# Substitutions in a minibinder against a bacterial pyrophosphokinase

The target is 2-amino-4-hydroxy-6-hydroxymethyldihydropteridine pyrophosphokinase from Bacteroidota.

Target sequence: MKYYLSLGSNMGDSGAILASAARGIGSRVGAVVKESSVYRTAPWGFEAENDFLNSAIIVDSAMLPHEVMSVLLEIERQWGRVRPNGNAGYSSRPLDIDIIFAASEVIDTADVTVPHPRAHLRRFVLEPMAEIAPDFIHPVLGKSMEQLLAECPDESRAVRLG

Starting sequence of the 65-residue minibinder: MAREDLREAIELFEEKRELALRLGFRGQYNQLYAEAERVANDPNATDDELEFMEYRIYKLLRQFQ

Predicted structure:
């Protein structure tokens, strides 16, 4: 099935981290069918000294959603922990990967929640996703990625990099 | 202090239980909470395991925003 993934990085060489993550997903999860441009966005909810970079990929895989989630967590784990600016109360790593959609499935299990319940509220998710899957219909909201982006309440702007 | 950091994350996670359930994260919240408690109470848990468990808590908490 097709998995729609959102990738983010705001530490170190973030562009190289996203590229390495996409390669790791391609070898461990399944064939990368589409890869978005990289987008630069303003920090959301946190004070950060670096730009936040985001991208989206579509992966064709025979793996089950919980198996995909386990691999994605292992990929994130490889980048080590960082506590930006001391004890901000947020433990993070240089790489963050979320499953946004698993085909048109609606799943709420111990391991996986898809569609991601808040993706439609986040411009940094929708901009890359609408680039590579503008006509994909959100299976719960019944709207395309392009329509959700146009209606997104998040006023932040993502700048496409190349 | 990895164990203490994880326990602090669990306390915050407990405070957000009602919100997690309202936002549609019931399955993930319940599983992650149970796993976090097991890891925090495991005397053999390594600092890396404790720190990764803490990360998973904050990763889910970030989705509530």
């Amino acid at each position: 099935m097709k998995y729609y993934l959102s990738l983010g990085s705001n530490m170190g060489d973030s562009g190289a981290i996203l590229a390495s993550a996409a390669r790791g997903i391609g070898s461990r999860v399944g064939a990368v069918v589409k890869e978005s441009s990289v987008y630069r966005t303003a920090p959301w909810g946190f004070e950060a000294e670096n730009d936040f970079l985001n991208s989206a990929i579509i992966v064709d895989s025979a793996m089950l959603p919980h198996e995909v989630m386990s691999v994605l967590l292992e990929i994130e784990r490889q980048w080590g922990r960082v506590r930006p600016n001391g004890n901000a109360g947020y433990s993070s790593r240089p790489l963050d990967i979320d499953i946004i959609f698993a085909a048109s499935e609606v799943i709420d299990t111990a391991d996986v929640t898809v569609p991601h319940p808040r993706a439609h509220l986040r411009r940094f998710v929708l901009e890359p996703m609408a680039e590579i899957a503008p006509d994909f219909i959100h299976p719960v909201l019944g709207k395309s990625m392009e329509q959700l982006l146009a209606e997104c309440p998040d006023e932040s702007r993502a700048v496409r990099l190349g | 202090m990895a164990r203490e950091d994880l326990r602090e994350a669990i306390e915050l996670f407990e405070e957000k239980r009602e919100l997690a359930l309202r936002l549609g994260f019931r399955g993930q919240y319940n599983q992650l909470y149970a796993e976090a408690e097991r890891v925090a109470n495991d005397p053999n848990a390594t600092d890396d395991e404790l720190e990764f468990m803490e990360y998973r808590i904050y990763k889910l908490l970030r989705q509530f925003q």

All structures and binding outcomes here are computed predictions, and none has been measured.

## Helices 2 and 3 against the target

The first variant, E49W+K59W+R62M, is predicted to undermine the interaction severely. In the starting design, K59 on binder helix 3 lies against target L73, forms salt bridges with E76, D96 and D98, and hydrogen-bonds to the I97 backbone. Binder R62 rests on target Y90, while binder E49 only grazes target R77.

The variant cannot be placed reliably on the target. Putting a bulky, neutral indole among those carboxylates is a plausible cause, though the three substitutions cannot be separated. The starting design remains the current lead.

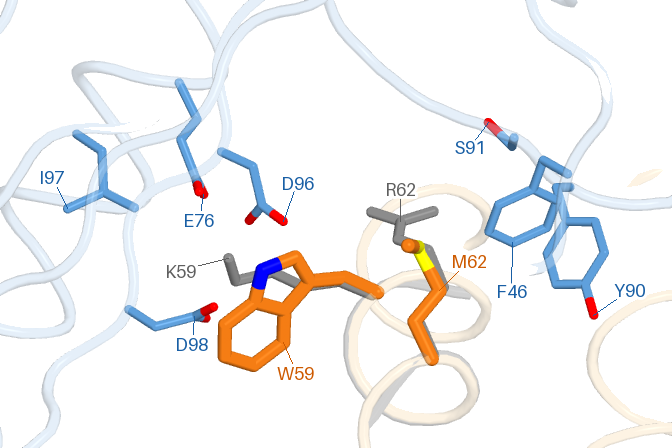
K59W+R62M laid onto the starting pose, with old side chains in gray, new ones in orange and target residues, including E76, Y90, D96 and D98, in blue. In every panel, a dashed line is a polar contact in that particular model; the text counts only contacts that most of the models share.

Under G27L, the modelled interface becomes neither stronger nor weaker. The glycine in binder helix 2 just brushes target D108, T109 and A110, whereas leucine settles against D108 and T109. Next door, binder Q28 loses its contacts with target D111 and V112, so gain and loss may cancel. Glycine stays.

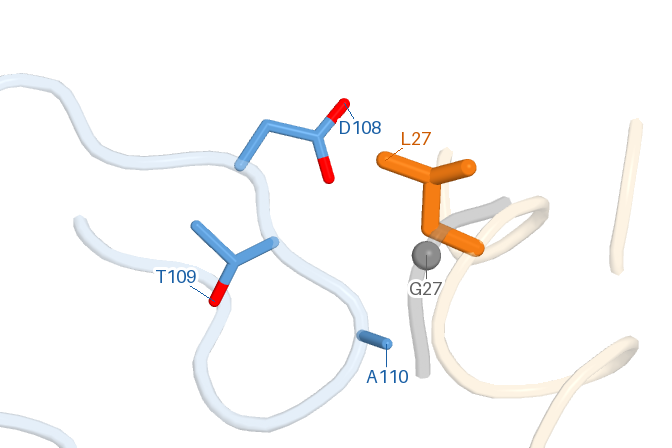
G27L beside target D108, T109 and A110.

D48V+E49H+R56H is likely a setback. Of these helix 3 residues, D48 has the clearest role, a salt bridge with target R77, while E49 and R56 only skim target R77 and L73, respectively. Valine cannot make that ion pair, but the variant has no dependable pose from which to assign blame, and it is dropped.

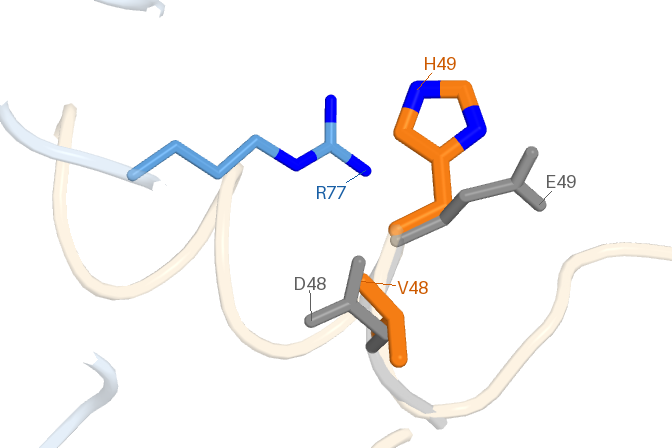
D48V+E49H laid onto the starting pose, next to target R77.

## Position 23 and the periphery of the interface

Once L23R is made, the predicted interaction is greatly strengthened. The leucine in binder helix 1 leans on target R118, and arginine keeps that contact despite bringing like charges together. Guanidinium groups can stack, but this contact alone does not explain the gain.

The benefit may lie in adjustments elsewhere. Binder R62 gains a salt bridge to target D96, binder D5 gains one to target R81, and binder Q63 moves against target D98, giving up hydrogen bonds to H116 and R118. Binder E54 also loses its pairing with target R83. This variant becomes the current lead.

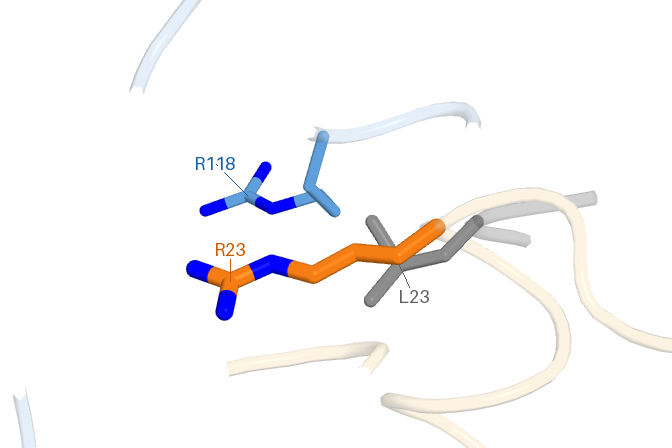
L23R beside target R118.

Under E35Q, the interface is expected to stay about as strong as it is. Neither the acid nor the amide at this helix 2 position makes a lasting contact with the target, so removing the charge has little to act on. The current lead is unchanged.

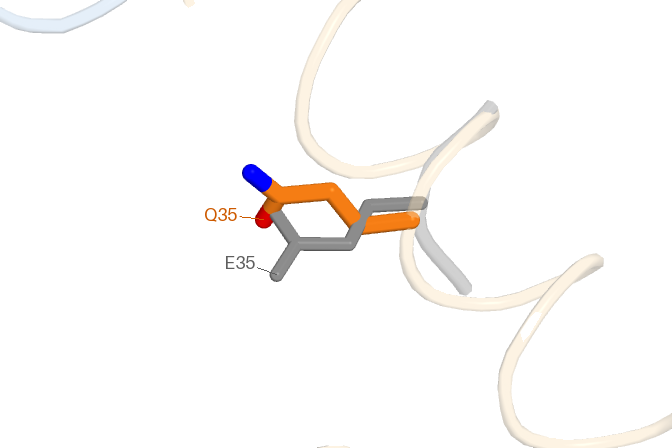
E35Q, with no target residue near enough to be drawn.

L12E is likely a wash. This helix 1 position has no consistent partner on the target as either leucine or glutamate. Binder D5 loses its salt bridge to target R81 and binder Y58 comes off target Y90, apparently at little cost. Leucine is retained.

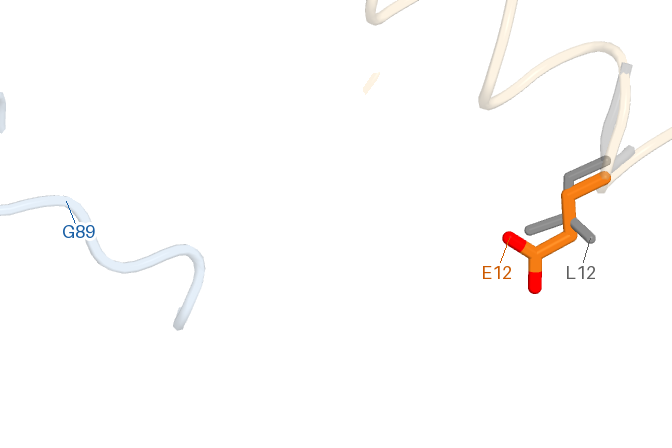
L12E with target G89.

## Helix 3 and the loops around target Y90 and R118

With F25W+D48Q+Q63M, the computed interaction is badly undermined. In helix 2, tryptophan keeps the phenylalanine's contacts with target T113 and P117 and also reaches H116. In helix 3, Q48 gives up the salt bridge to target R77, and M63 loses the hydrogen bond to target D98 while keeping its backbone bond to R122. Binder Q28 also shifts a hydrogen bond from the backbone of target D111 to that of T113. The larger ring or the lost polar contacts could be responsible, and none of these substitutions is kept.

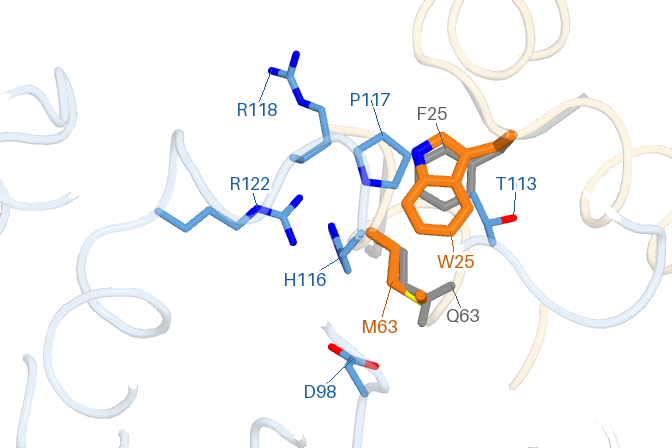
F25W+Q63M among target D98, T113, H116, P117, R118 and R122.

Under Y58F, predicted binding is essentially level with the current lead. The helix 3 tyrosine lies along target G89, Y90 and S91 and hydrogen-bonds to the G89 backbone. Phenylalanine lacks the hydroxyl and only grazes Y90, which suggests that the tyrosine's hold on this loop is worth little. The variant is not adopted.

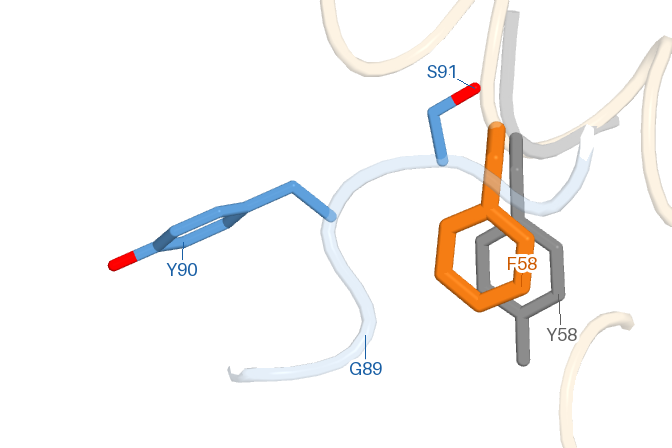
Y58F beside target G89, Y90 and S91.

F25I+Q28K+E51K is likely a major setback. In the current lead, binder F25 covers target T113 and P117, binder Q28 hydrogen-bonds to target T113 and the D111 backbone, and binder E51 pairs with target R81. No trustworthy pose emerges for the variant, which is discarded. Reversing a charge opposite an arginine is an obvious suspect, but the aromatic ring and the amide disappear at the same time.

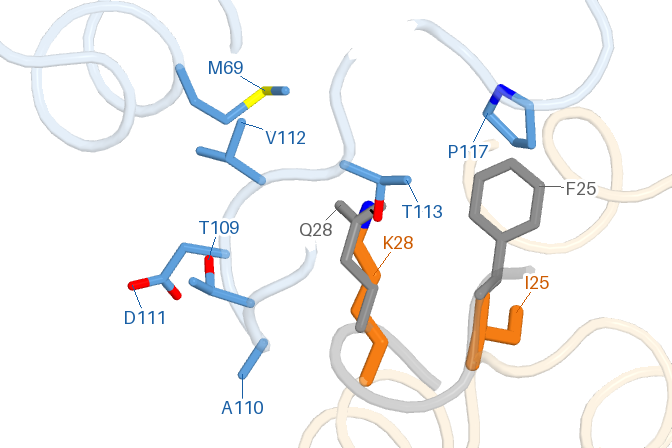
F25I+Q28K with target M69, T109 through T113, and P117.

Once Q63M is made alone, the modelled interaction is preserved as in the current lead, which stands. Methionine drops the glutamine's contacts with target D98, but the bond to target R122 comes from the binder backbone and survives. By inference, the large loss with F25W+D48Q+Q63M owes more to the other two substitutions, or to the combination.

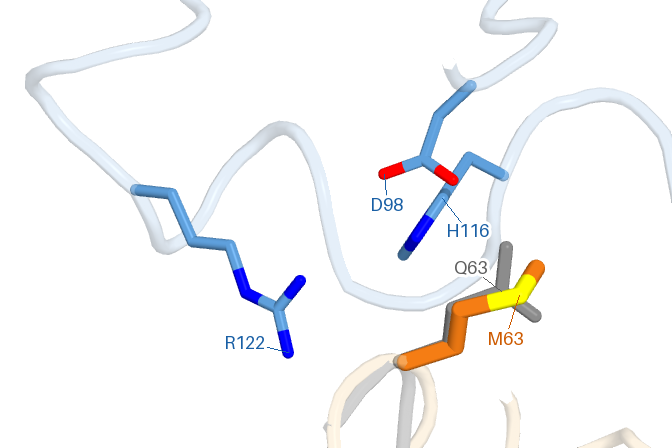
Q63M with target D98, H116 and R122.

Under R23E, the interface is predicted to become much weaker. Simple charge matching would suggest the reverse, since glutamate replaces the like-charge contact with a salt bridge to target R118. However, binder Q63 no longer lies against target D98 and recovers its hydrogen bonds to H116 and R118, as it had with leucine at position 23. Arginine may therefore support a better arrangement of its surroundings, and it stays.

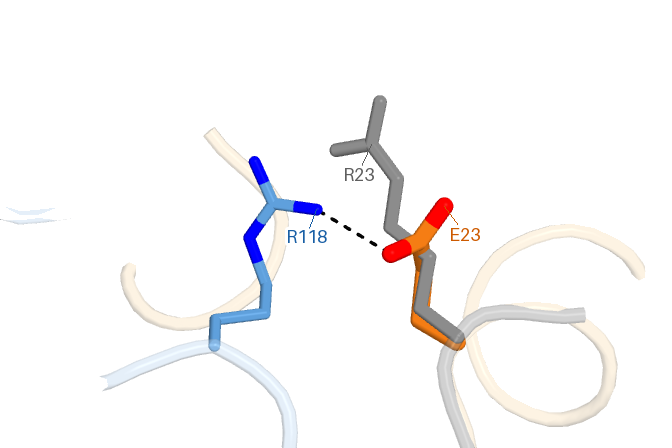
R23E beside target R118.

D48E probably makes no real difference. Glutamate is a methylene longer than aspartate but forms the same salt bridge from helix 3 to target R77, whose flexible side chain can presumably accommodate either. The current lead keeps its aspartate.

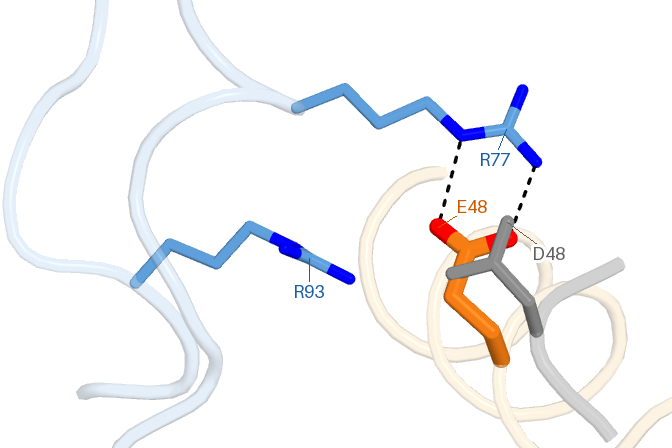
D48E with target R77 and R93.

Once E35Q+Y58F+Q63S is made, the computed interaction is strengthened. Binder Q35 now brushes target A110, and binder F58 rests on target Y90 without the tyrosine's bond to G89. Binder S63 lets go of target D98 but keeps the backbone bond to R122.

Helix 2 gains contacts too: the backbones of binder G27 and Q28 bond to target D108, and binder F25 reaches target R118. These may outweigh losses such as the salt bridge from binder D5 to target R81. E35Q and Y58F are each neutral alone, which points to the small serine or to a joint effect, but Q63S is not isolated. All three pass into the current lead.

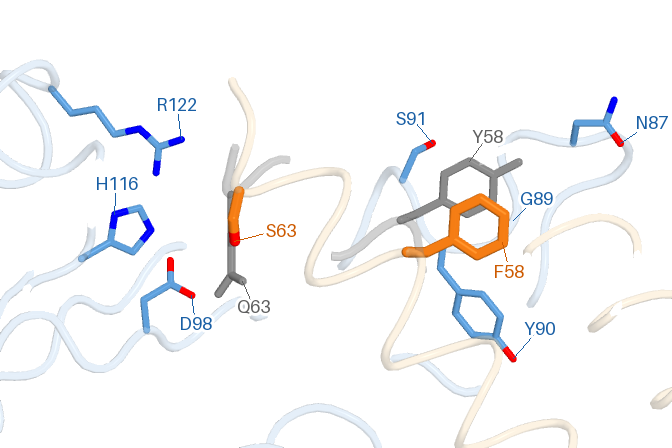
Y58F+Q63S with target residues including G89, Y90, D98 and R122.

## The target's D108 to T113 stretch and the binder's C-terminus

L32I+E54Y+R56Q is likely a step backward. In the current lead, helix 3 makes salt bridges from E54 to target R83 and from R56 to target D111. The neutral replacements lose both, with tyrosine only skimming target N87 and Y90 and glutamine skimming target L73. Binder I32 loses the leucine's faint contact with target A110, and helix 2's backbone bonds to target D108 disappear. The missing ion pairs are a reasonable but unproven explanation, and the variant is set aside.

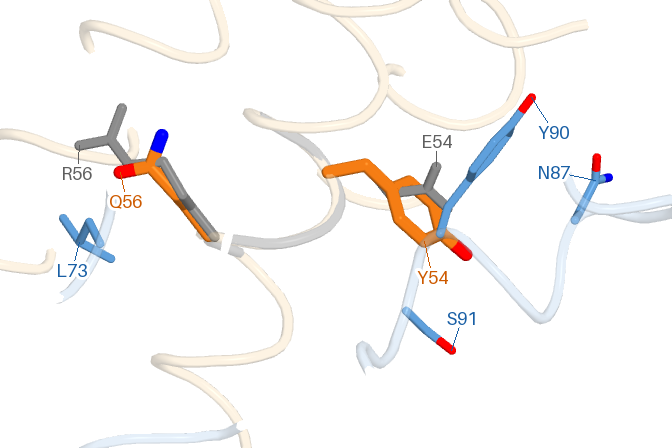
E54Y+R56Q, with the old binder laid onto the new pose, near target L73, N87, Y90 and S91.

Under Q28A, the interface is expected to become stronger. The helix 2 glutamine touches target T109, A110 and V112, and hydrogen-bonds to T113 and the backbones of A110 and D111. Alanine retains only the bond from its own backbone to target D108.

The contacts do not account for the gain. Possibly the glutamine costs more to desolvate and immobilize than its hydrogen bonds repay, while alanine fits easily and suits a helix. Q28A joins the current lead.

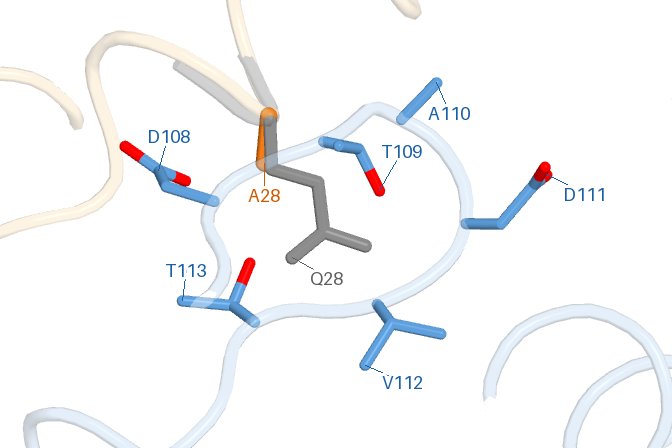
Q28A beside target D108 through T113.

Q31R is likely a serious setback. One turn along helix 2, this glutamine sits against target T109 and A110 and hydrogen-bonds to the A110 backbone. Arginine keeps only the packing with A110, and binder A28 loses its backbone bond to target D108. The longer, charged side chain seems to disturb how the helix sits on this stretch, so glutamine remains.

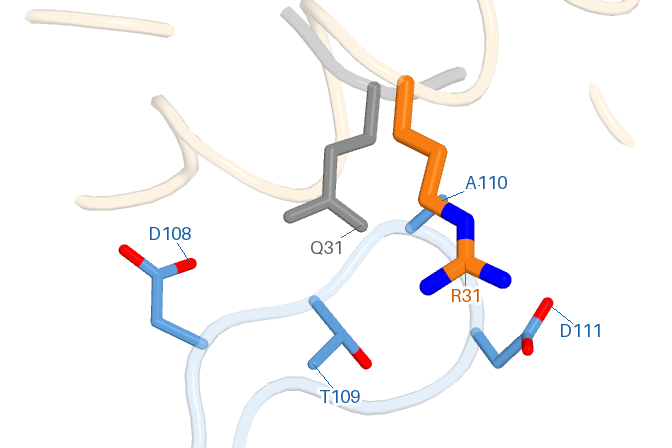
Q31R beside target D108, T109, A110 and D111.

With Q65N, the predicted interaction is preserved. The binder's last residue hydrogen-bonds to target R118 through its backbone, and shortening the side chain leaves that bond intact. The current lead does not change.

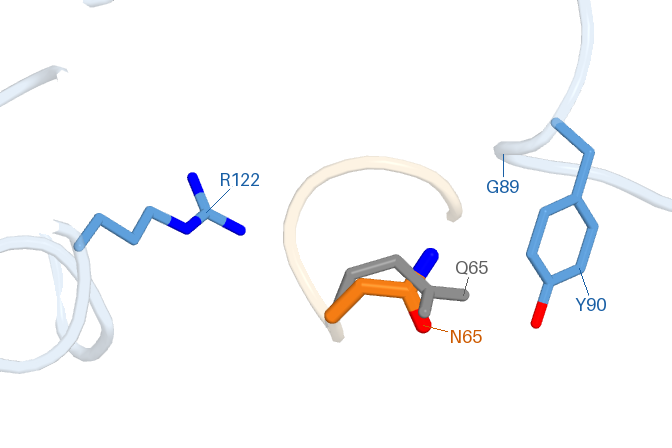
Q65N with target G89, Y90 and R122.

Under R23H+Q31E+Q65M, the modelled interface becomes weaker. Binder H23 still lies on target R118 and adds a hydrogen bond to it, while binder E31 reproduces the glutamine's contacts with target T109 and A110. Binder M65 loses the backbone bond to target R118, and binder Y55 comes away from target R93. Losing the arginine at position 23 would fit the earlier results there, but the new charge at 31 or the released terminus could also contribute. The variant is not carried forward.

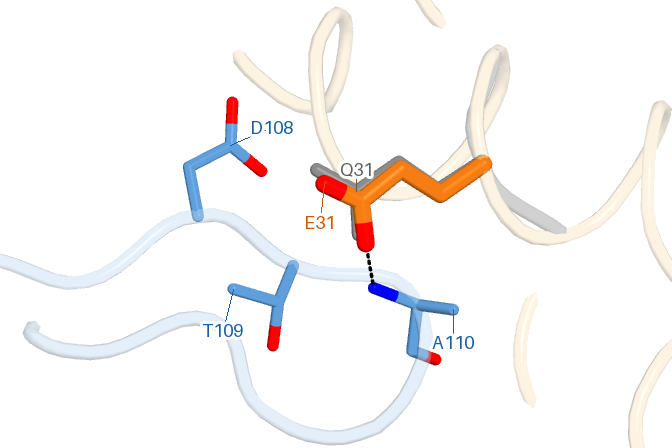
Q31E beside target D108, T109 and A110.

R56T is likely a large loss. Arginine reaches from helix 3 to form a salt bridge with target D111, whereas the short, neutral threonine finds no stable partner. New contacts from binder Y55 to target E76 and from the binder Q65 backbone to target R122 do not compensate. The ion pair appears to matter, although a β-branched residue may also unsettle the helix. Arginine is kept.

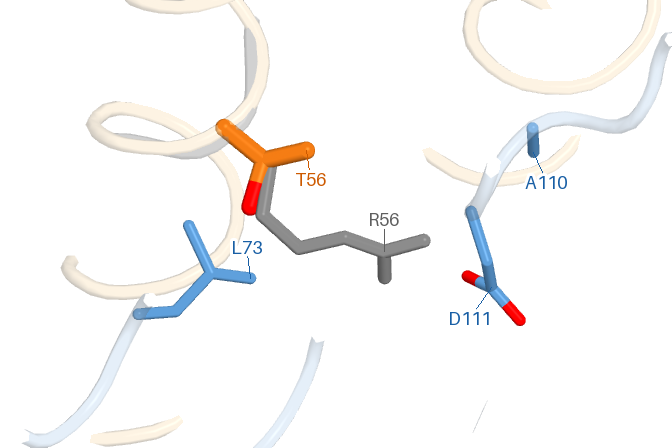
R56T with target L73, A110 and D111.

## The interface as a whole

The best design overall carries L23R+Q28A+E35Q+Y58F+Q63S. It is predicted to bind far better than the starting design, and its interface is modelled with confidence.

Final sequence: MAREDLREAIELFEEKRELALRRGFRGAYNQLYAQAERVANDPNATDDELEFMEYRIFKLLRSFQ

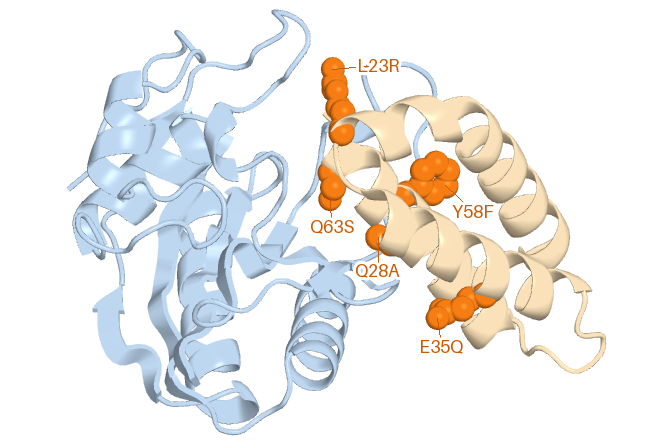
The whole final complex, with the target in pale blue, the binder in pale orange and the side chains that differ from the start as orange spheres.

The predictions favor a helix 3 that matches the target's pattern of charge. Binder K59 sits among target E76, D96 and D98, binder R62 pairs with target D96, and binder R56 with target D111. Of these basic residues, only R56 is tested alone. Acids face the target's arginines, with binder E51 on R81 and binder E54, joined by D5 and E8 from helix 1, on R83. Aromatic rings supply the packing, binder F52 on target L73 and R77 and binder Y55 on target R77 and R93.

Along helix 2, the predictions favor a backbone that bonds to target D108, with a small alanine at 28 and glutamine at 31, while binder F25 covers target T113, P117 and R118. Position 23 does much better with arginine than with leucine or glutamate, despite facing target R118. Binder positions 12, 35, 58 and 63 tolerate the single substitutions tried, as do 27 and 65, and 48 accepts either acid.

The changes to avoid, on these predictions, are an acid at 23, arginine at 31, a short neutral residue at 56, and combinations that strip helix 3 of its salt bridges. An added contact is not in itself a reason to keep a substitution: the modelled interface weakens when position 23 gains a salt bridge and strengthens when position 28 sheds its side-chain hydrogen bonds.